# Shaping a nanobody against a DUF6504 protein

The target was a DUF6504 domain-containing protein from Bacillota, and the sequence used may represent just one domain of it. The binding site was a stretch of beta strands carrying aliphatic and aromatic side chains, bordered by loops containing glycine and proline.

Target sequence: MRLVDRPISVAAPGGRPAAFTWRGRTLTVGAVLEVWADTGEWWRGEPEKIFYRLTAAGGLYELYFEPSSAGWHLYKVYD

Starting nanobody: EVQLVESGGGVVQPGGSLRLSCVASRILNEFSLIAWYRQTPGNQRDWLATISFRFGGFYADSVKGRFTVSRDNAKNTVYLQMNSLRPEDTALYYCRDLFSPYWGQGTLVTVSS

Structure prediction before any mutation:
Amino acid sequence: MRLVDRPISVAAPGGRPAAFTWRGRTLTVGAVLEVWADTGEWWRGEPEKIFYRLTAAGGLYELYFEPSSAGWHLYKVYD
Amino acid sequence: EVQLVESGGGVVQPGGSLRLSCVASRILNEFSLIAWYRQTPGNQRDWLATISFRFGGFYADSVKGRFTVSRDNAKNTVYLQMNSLRPEDTALYYCRDLFSPYWGQGTLVTVSS
């Protein structure tokens, strides 16, 4: 698995991630396997996040959404 | 495409309370993220709070302990309960589905000193 933690674009109609863009390619989400909330590294000013572990294009990924900024990040890629 | 309508704004004294309402145009689901923002003239909208239908409320430090988000599923409505109001809380308040580009007209809250 690789830690990435980079901003990405995510399509999430109705709040469920359906597709995201990574390295110039749009990957369609297959299944959302887990969803959890985390405060992050609050002592460093890191905002709260909602994490999604999901499948896309035969791979396993973790994304997160920051409610404070309304931004998505690709957190981890599982090879 | 969820449209949300804000209401419940008004004039209150410092230390007072007010509950804002946010009515959605369609049924919200467990993945829904509805957020409250406020805006003063000449500034960008500031995020205040988000309700996750799955995880409860997330709050900006500036309003933690004073503001609470909640929902009423039967009414398809999200609320912002504002307590211990201060003059600096005077603003135009918006609610928004975080996954929609829609912004409503907002509801004005004035906290007079």

All structures and binding effects here are computed estimates that experiments would have to confirm. Numbering is sequential along each chain, with no antibody scheme, and residues belong to the nanobody unless assigned to the target.

In the starting model, F31 in CDR1 and F99 in CDR3 lay against the target's loop around G15. In CDR2, F55 covered target V35, W36, A37 and I50. Each variant was built on the running best and compared with it.

## L33->N and F58->M

This pair was predicted to be strongly deleterious. L33 had rested on target I50 and F65, and F58 on target A37, E48, I50 and P67. The variant could not be placed reliably. A polar amide probably suited that greasy patch poorly, though losing the ring at 58 may also have mattered. The starting design stayed.

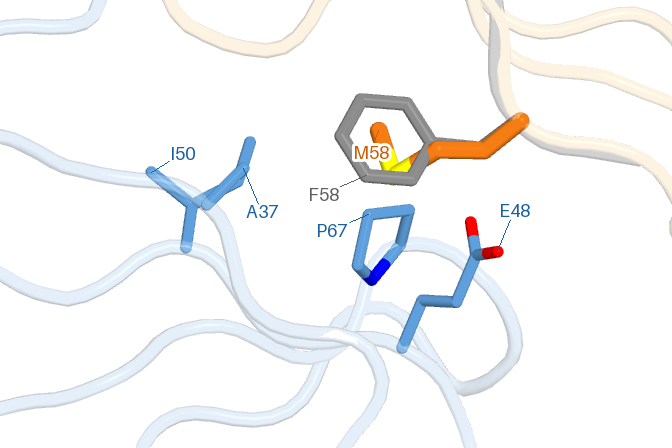
F58->M overlaid on the earlier pose, with the old side chain gray, the new one orange and target A37, E48, I50 and P67 blue. Here and below, any dashes link polar atoms that lie close in one sampled model; the discussion ignores those that don't recur across predictions.

## T50->L and F55->L

The variant came out ahead in the prediction and became the running best. The nanobody shifted, and position 50 moved from target P67 to P47. L55 kept phenylalanine's contacts with target V35, W36 and A37, gave up target I50, and formed a backbone hydrogen bond to target R44.

Elsewhere, F31 reached target V32, framework W47 left target S68 and met G45 and E46, and F58 lost target E48 and I50. The leucines may have allowed a better overall seating, but neither can be credited alone.

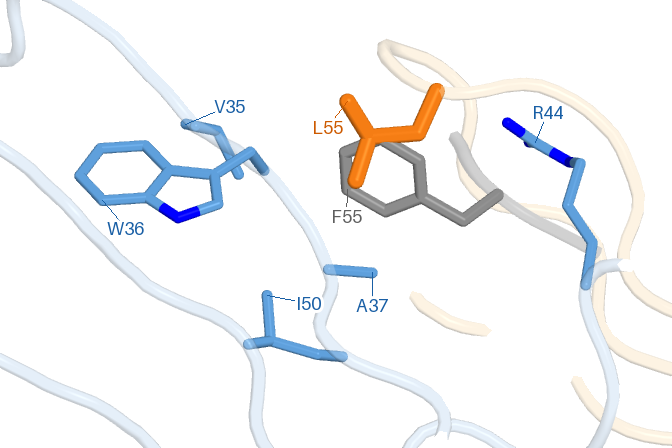
F55->L beside target V35, W36, A37, R44 and I50.

## N29->D and F31->G

These CDR1 substitutions fell far behind in the prediction. N29 had hydrogen-bonded to the backbone of target G14, while F31 lay across target G15, R16 and V32. No dependable pose emerged afterward. Glycine removes the whole ring and loosens the backbone, either of which could have unsettled the loop.

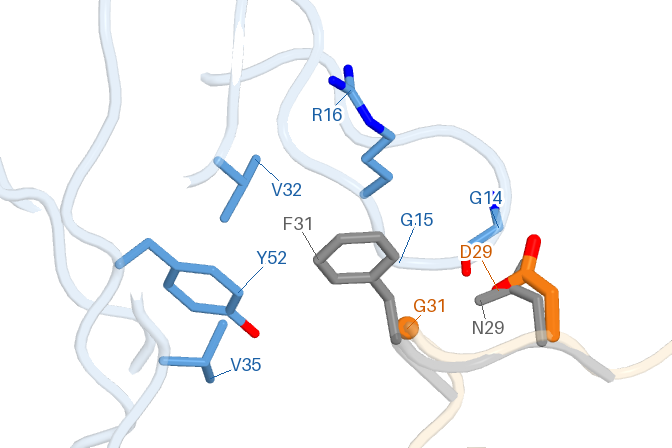
F31->G and N29->D on the earlier pose, near target G14, G15, R16 and V32.

## N29->E and F58->I

Together, these were predicted to be beneficial, and both were carried forward. E29 only grazed target P13 and G14, without the old hydrogen bond. F58 had by then been touching target A37, T39, R44 and P47, of which the smaller I58 kept T39. K64 also lost its packing and hydrogen bond with target W43.

The gains came elsewhere: F31 extended to target V35, and framework Y37 packed against and hydrogen-bonded to target E46. A smaller side chain at 58 may have let the framework settle closer, although the contacts at the substituted positions do not themselves explain the improvement.

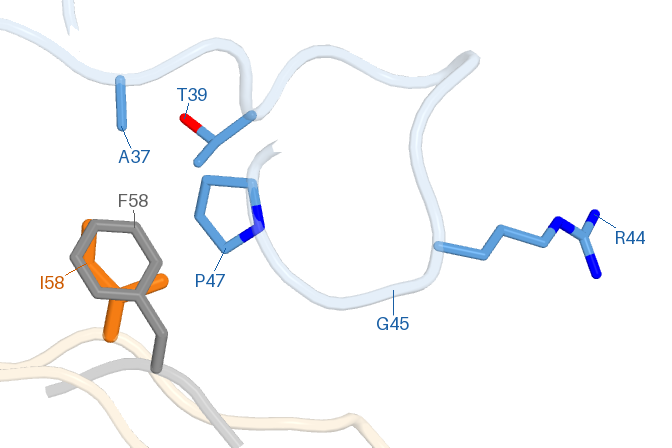
F58->I among target A37, T39, R44, G45 and P47.

## F31->Y and I58->N

The prediction put this variant far behind the running best, with no convincing binding geometry. F31 had fitted against target G15, R16, V32 and V35, and I58 against target T39. Both substitutions added polar groups, which may have had to shed water without finding hydrogen-bond partners.

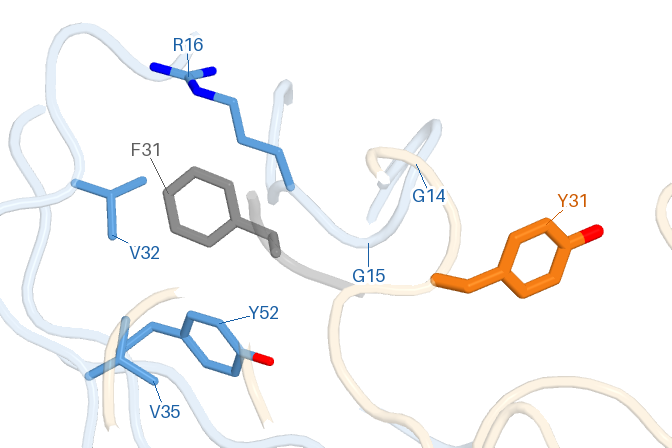
F31->Y superimposed on the earlier pose, with target G15, R16, V32 and V35.

## L55->E and L98->V

A strongly deleterious effect was predicted for this pair. L55 now sat on target V35, W36 and I50, and L98 on target P67, but the variant's placement was uncertain. A carboxylate would be costly to bury on that nonpolar surface, and the shorter valine might not have reached the proline.

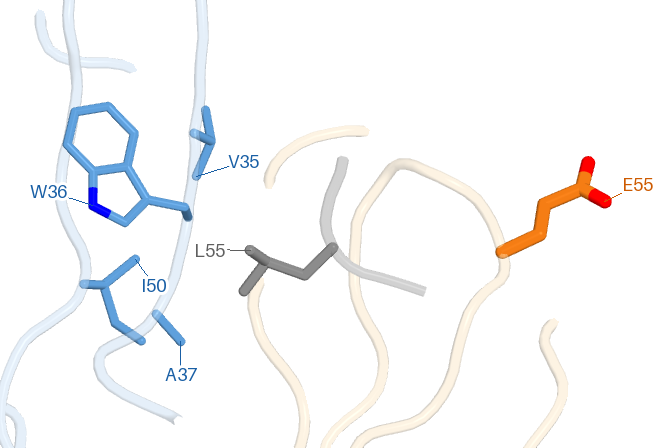
L55->E on the earlier pose, facing target V35, W36, A37 and I50.

## F31->D and P101->D

The double aspartate variant came out far behind in the prediction and lacked a trustworthy pose. P101 had made no consistent target contact, so exchanging the well-packed F31 ring for a small charged group seems the likelier cause. Removing proline could also have changed the shape of CDR3.

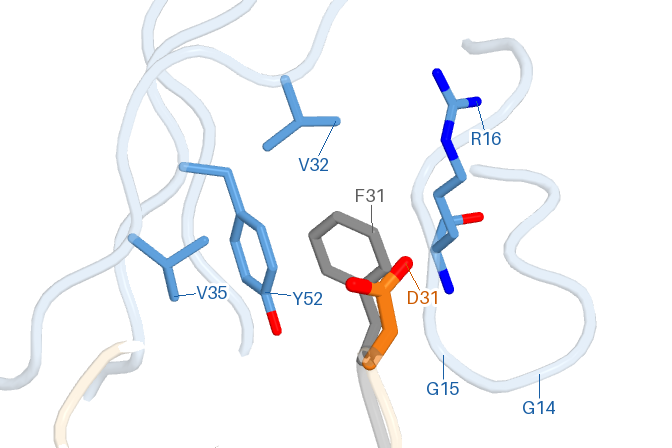
F31->D overlaid on the earlier pose, near target G15, R16, V32 and V35.

## F31->G and R54->F

This combination was predicted to be highly deleterious. R54 had leaned on target V35, and without a reliable model, any contacts made by F54 were unknown. Whatever a new ring offered in CDR2, it apparently could not offset removing the ring from CDR1.

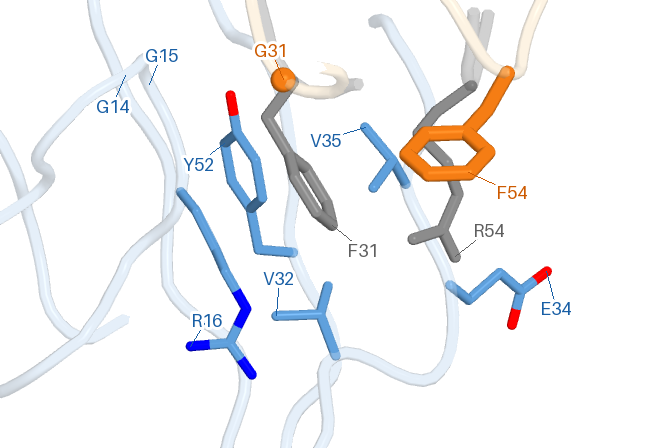
F31->G and R54->F on the earlier pose, with target G15, R16, V32, E34 and V35.

## E29->R and L98->K

With these basic residues, the design dropped far behind in the prediction, and its pose became unclear. E29 had only brushed target P13 and G14, whereas L98 had made nonpolar contact with target P67. Lysine may have brought charge into a sheltered spot, and arginine may have been repelled by target R16.

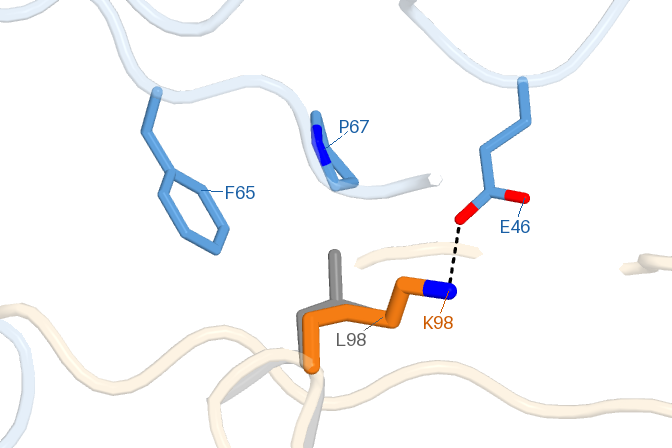
L98->K beside target E46, F65 and P67.

## F31->G and R54->G

The glycine pair was predicted to be strongly deleterious, and no credible complex resulted. The substitutions stripped away side chains that had both touched target V35, with F31 also covering target G15, R16 and V32. Lost packing and floppier loops were both plausible causes.

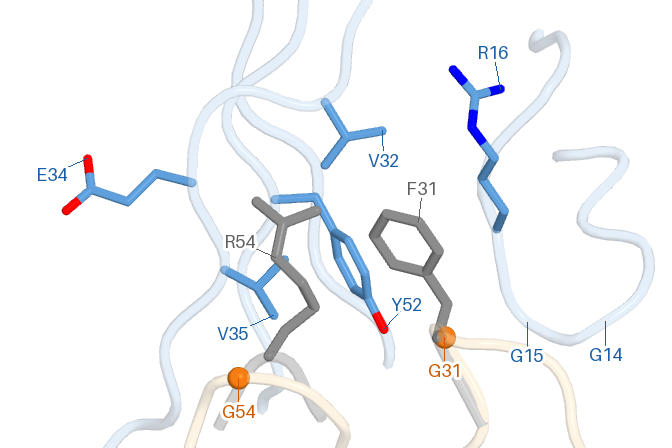
F31->G and R54->G laid over the earlier pose, near target G15, R16, V32, E34 and V35.

## F31->L and S32->T

This variant also landed far behind in the prediction, without a well-defined pose. Leucine kept position 31 hydrophobic, but a branched chain may not lie against target G15 and R16 as a flat ring does. S32 had only skimmed target G14, though threonine's extra methyl could have crowded the loop.

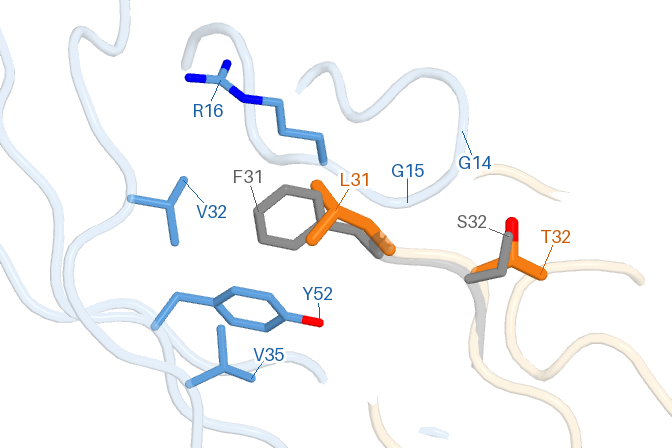
F31->L and S32->T on the earlier pose, beside target G14, G15, R16, V32 and V35.

## R54->T and L98->I

The predicted effect was strongly deleterious. Yet T54 still touched target V35, and I98 kept target P67 while adding F65, so the contacts do not account for the result. Both new residues branch close to the backbone, which might have strained their loops.

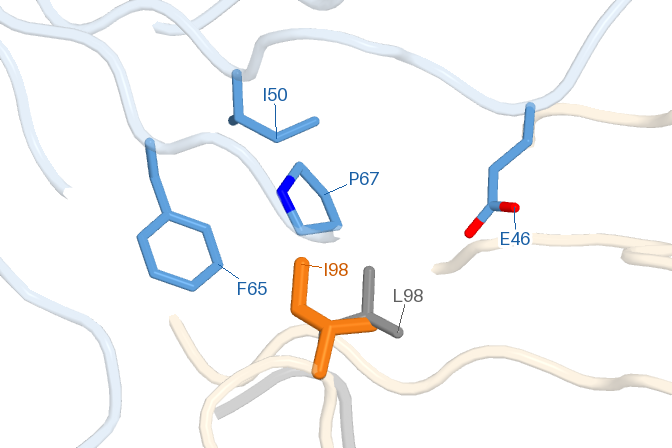
L98->I with target E46, I50, F65 and P67.

## R54->Y and L98->P

These substitutions came out far behind in the prediction. R54 had contacted target V35 and L98 target P67, and the variant had no reliable arrangement to compare. Proline restricts the backbone and lacks an amide hydrogen, so it may have distorted CDR3 next to F99. The tyrosine's own effect could not be separated.

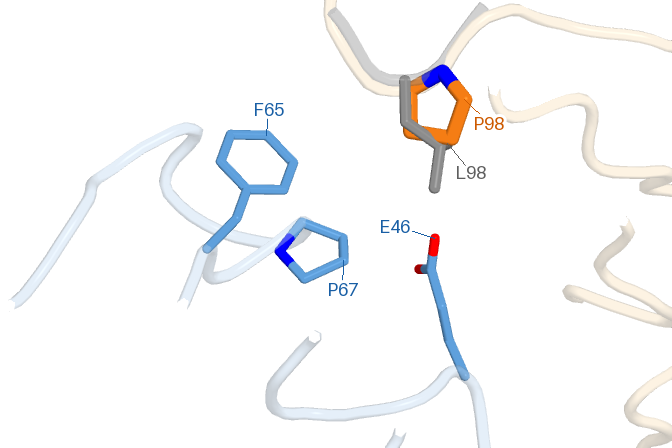
L98->P near target E46, F65 and P67.

## L50->I and F99->W

This pair was predicted to be severely deleterious, leaving the binding mode unresolved. L50 had been in only light contact with target P47 and I50, while F99 nestled among target G15, F65 and W72. Tryptophan may have been too large for that aromatic corner, though altered branching at nanobody position 50 could have contributed.

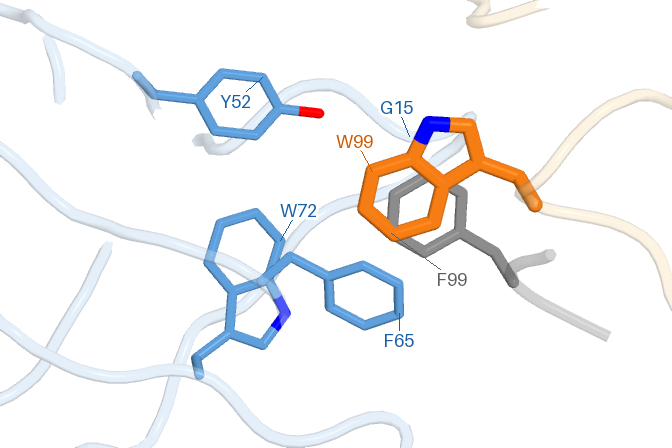
F99->W among target G15, Y52, F65 and W72.

## F31->D and S32->T

The variant trailed far behind in the prediction and could not be positioned with confidence. S32's contact with target G14 had been marginal, but F31's packing had been broad. Although target R16 offered a nearby positive charge, aspartate probably could not replace a ring against target V32 and V35.

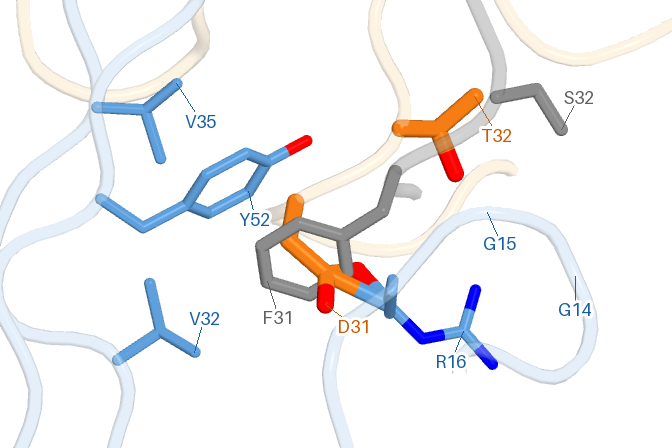
F31->D and S32->T with target G14, G15, R16, V32 and V35.

## R54->W and L55->I

These CDR2 substitutions were predicted to be beneficial and gave a new running best. Where arginine had touched only target V35, W54 stretched along target V32, L33, E34 and V35. I55 preserved leucine's contacts with target V35, W36 and I50, and I58 picked up target P47. The broad indole covering more of the strand is an appealing explanation, but tryptophan was never tested alone.

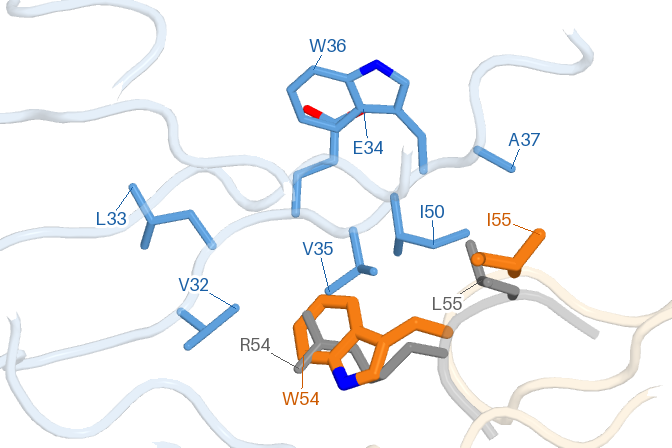
R54->W and L55->I along target V32 through A37 and I50.

## The resulting design

The overall best combined N29->E, T50->L, R54->W, F55->I (by way of leucine) and F58->I. It came out far ahead of the start in the prediction, with a confidently modelled interface.

Final sequence: EVQLVESGGGVVQPGGSLRLSCVASRILEEFSLIAWYRQTPGNQRDWLALISFWIGGIYADSVKGRFTVSRDNAKNTVYLQMNSLRPEDTALYYCRDLFSPYWGQGTLVTVSS

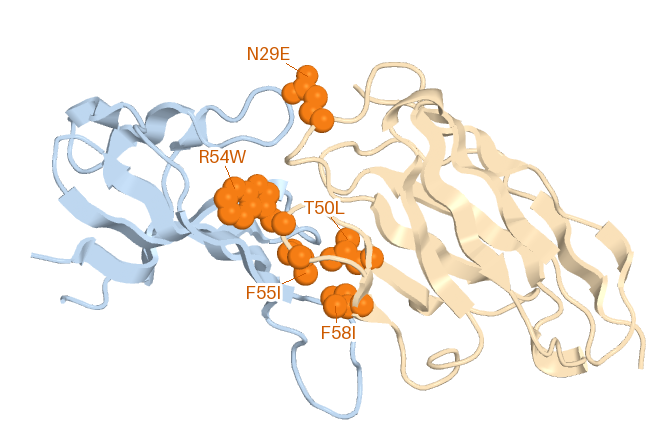
The final complex, with the target pale blue, the nanobody pale orange and side chains that differ from the start as orange spheres.

## What this target wants from a binder

The predictions favored a largely hydrophobic face, with F31 against target G15, R16, V32 and V35, and F99 against target G15, F65 and W72. In CDR2, they favored a broad aromatic at 54 along the target's V32 to V35 stretch, together with medium-sized aliphatic residues at 50, 55 and 58. L33 and L98 covered target I50 and P67, respectively. The framework took part too, with W47 on the target's G45 to P47 loop and Y37 hydrogen-bonded to target E46.

Every variant that replaced F31 or L98 fared far worse, even when the replacement was similar. The predictions also disfavored variants with asparagine at 33 or 58, glutamate at 55, or tryptophan at 99. Because substitutions always came in pairs, these preferences for individual positions remain inferences.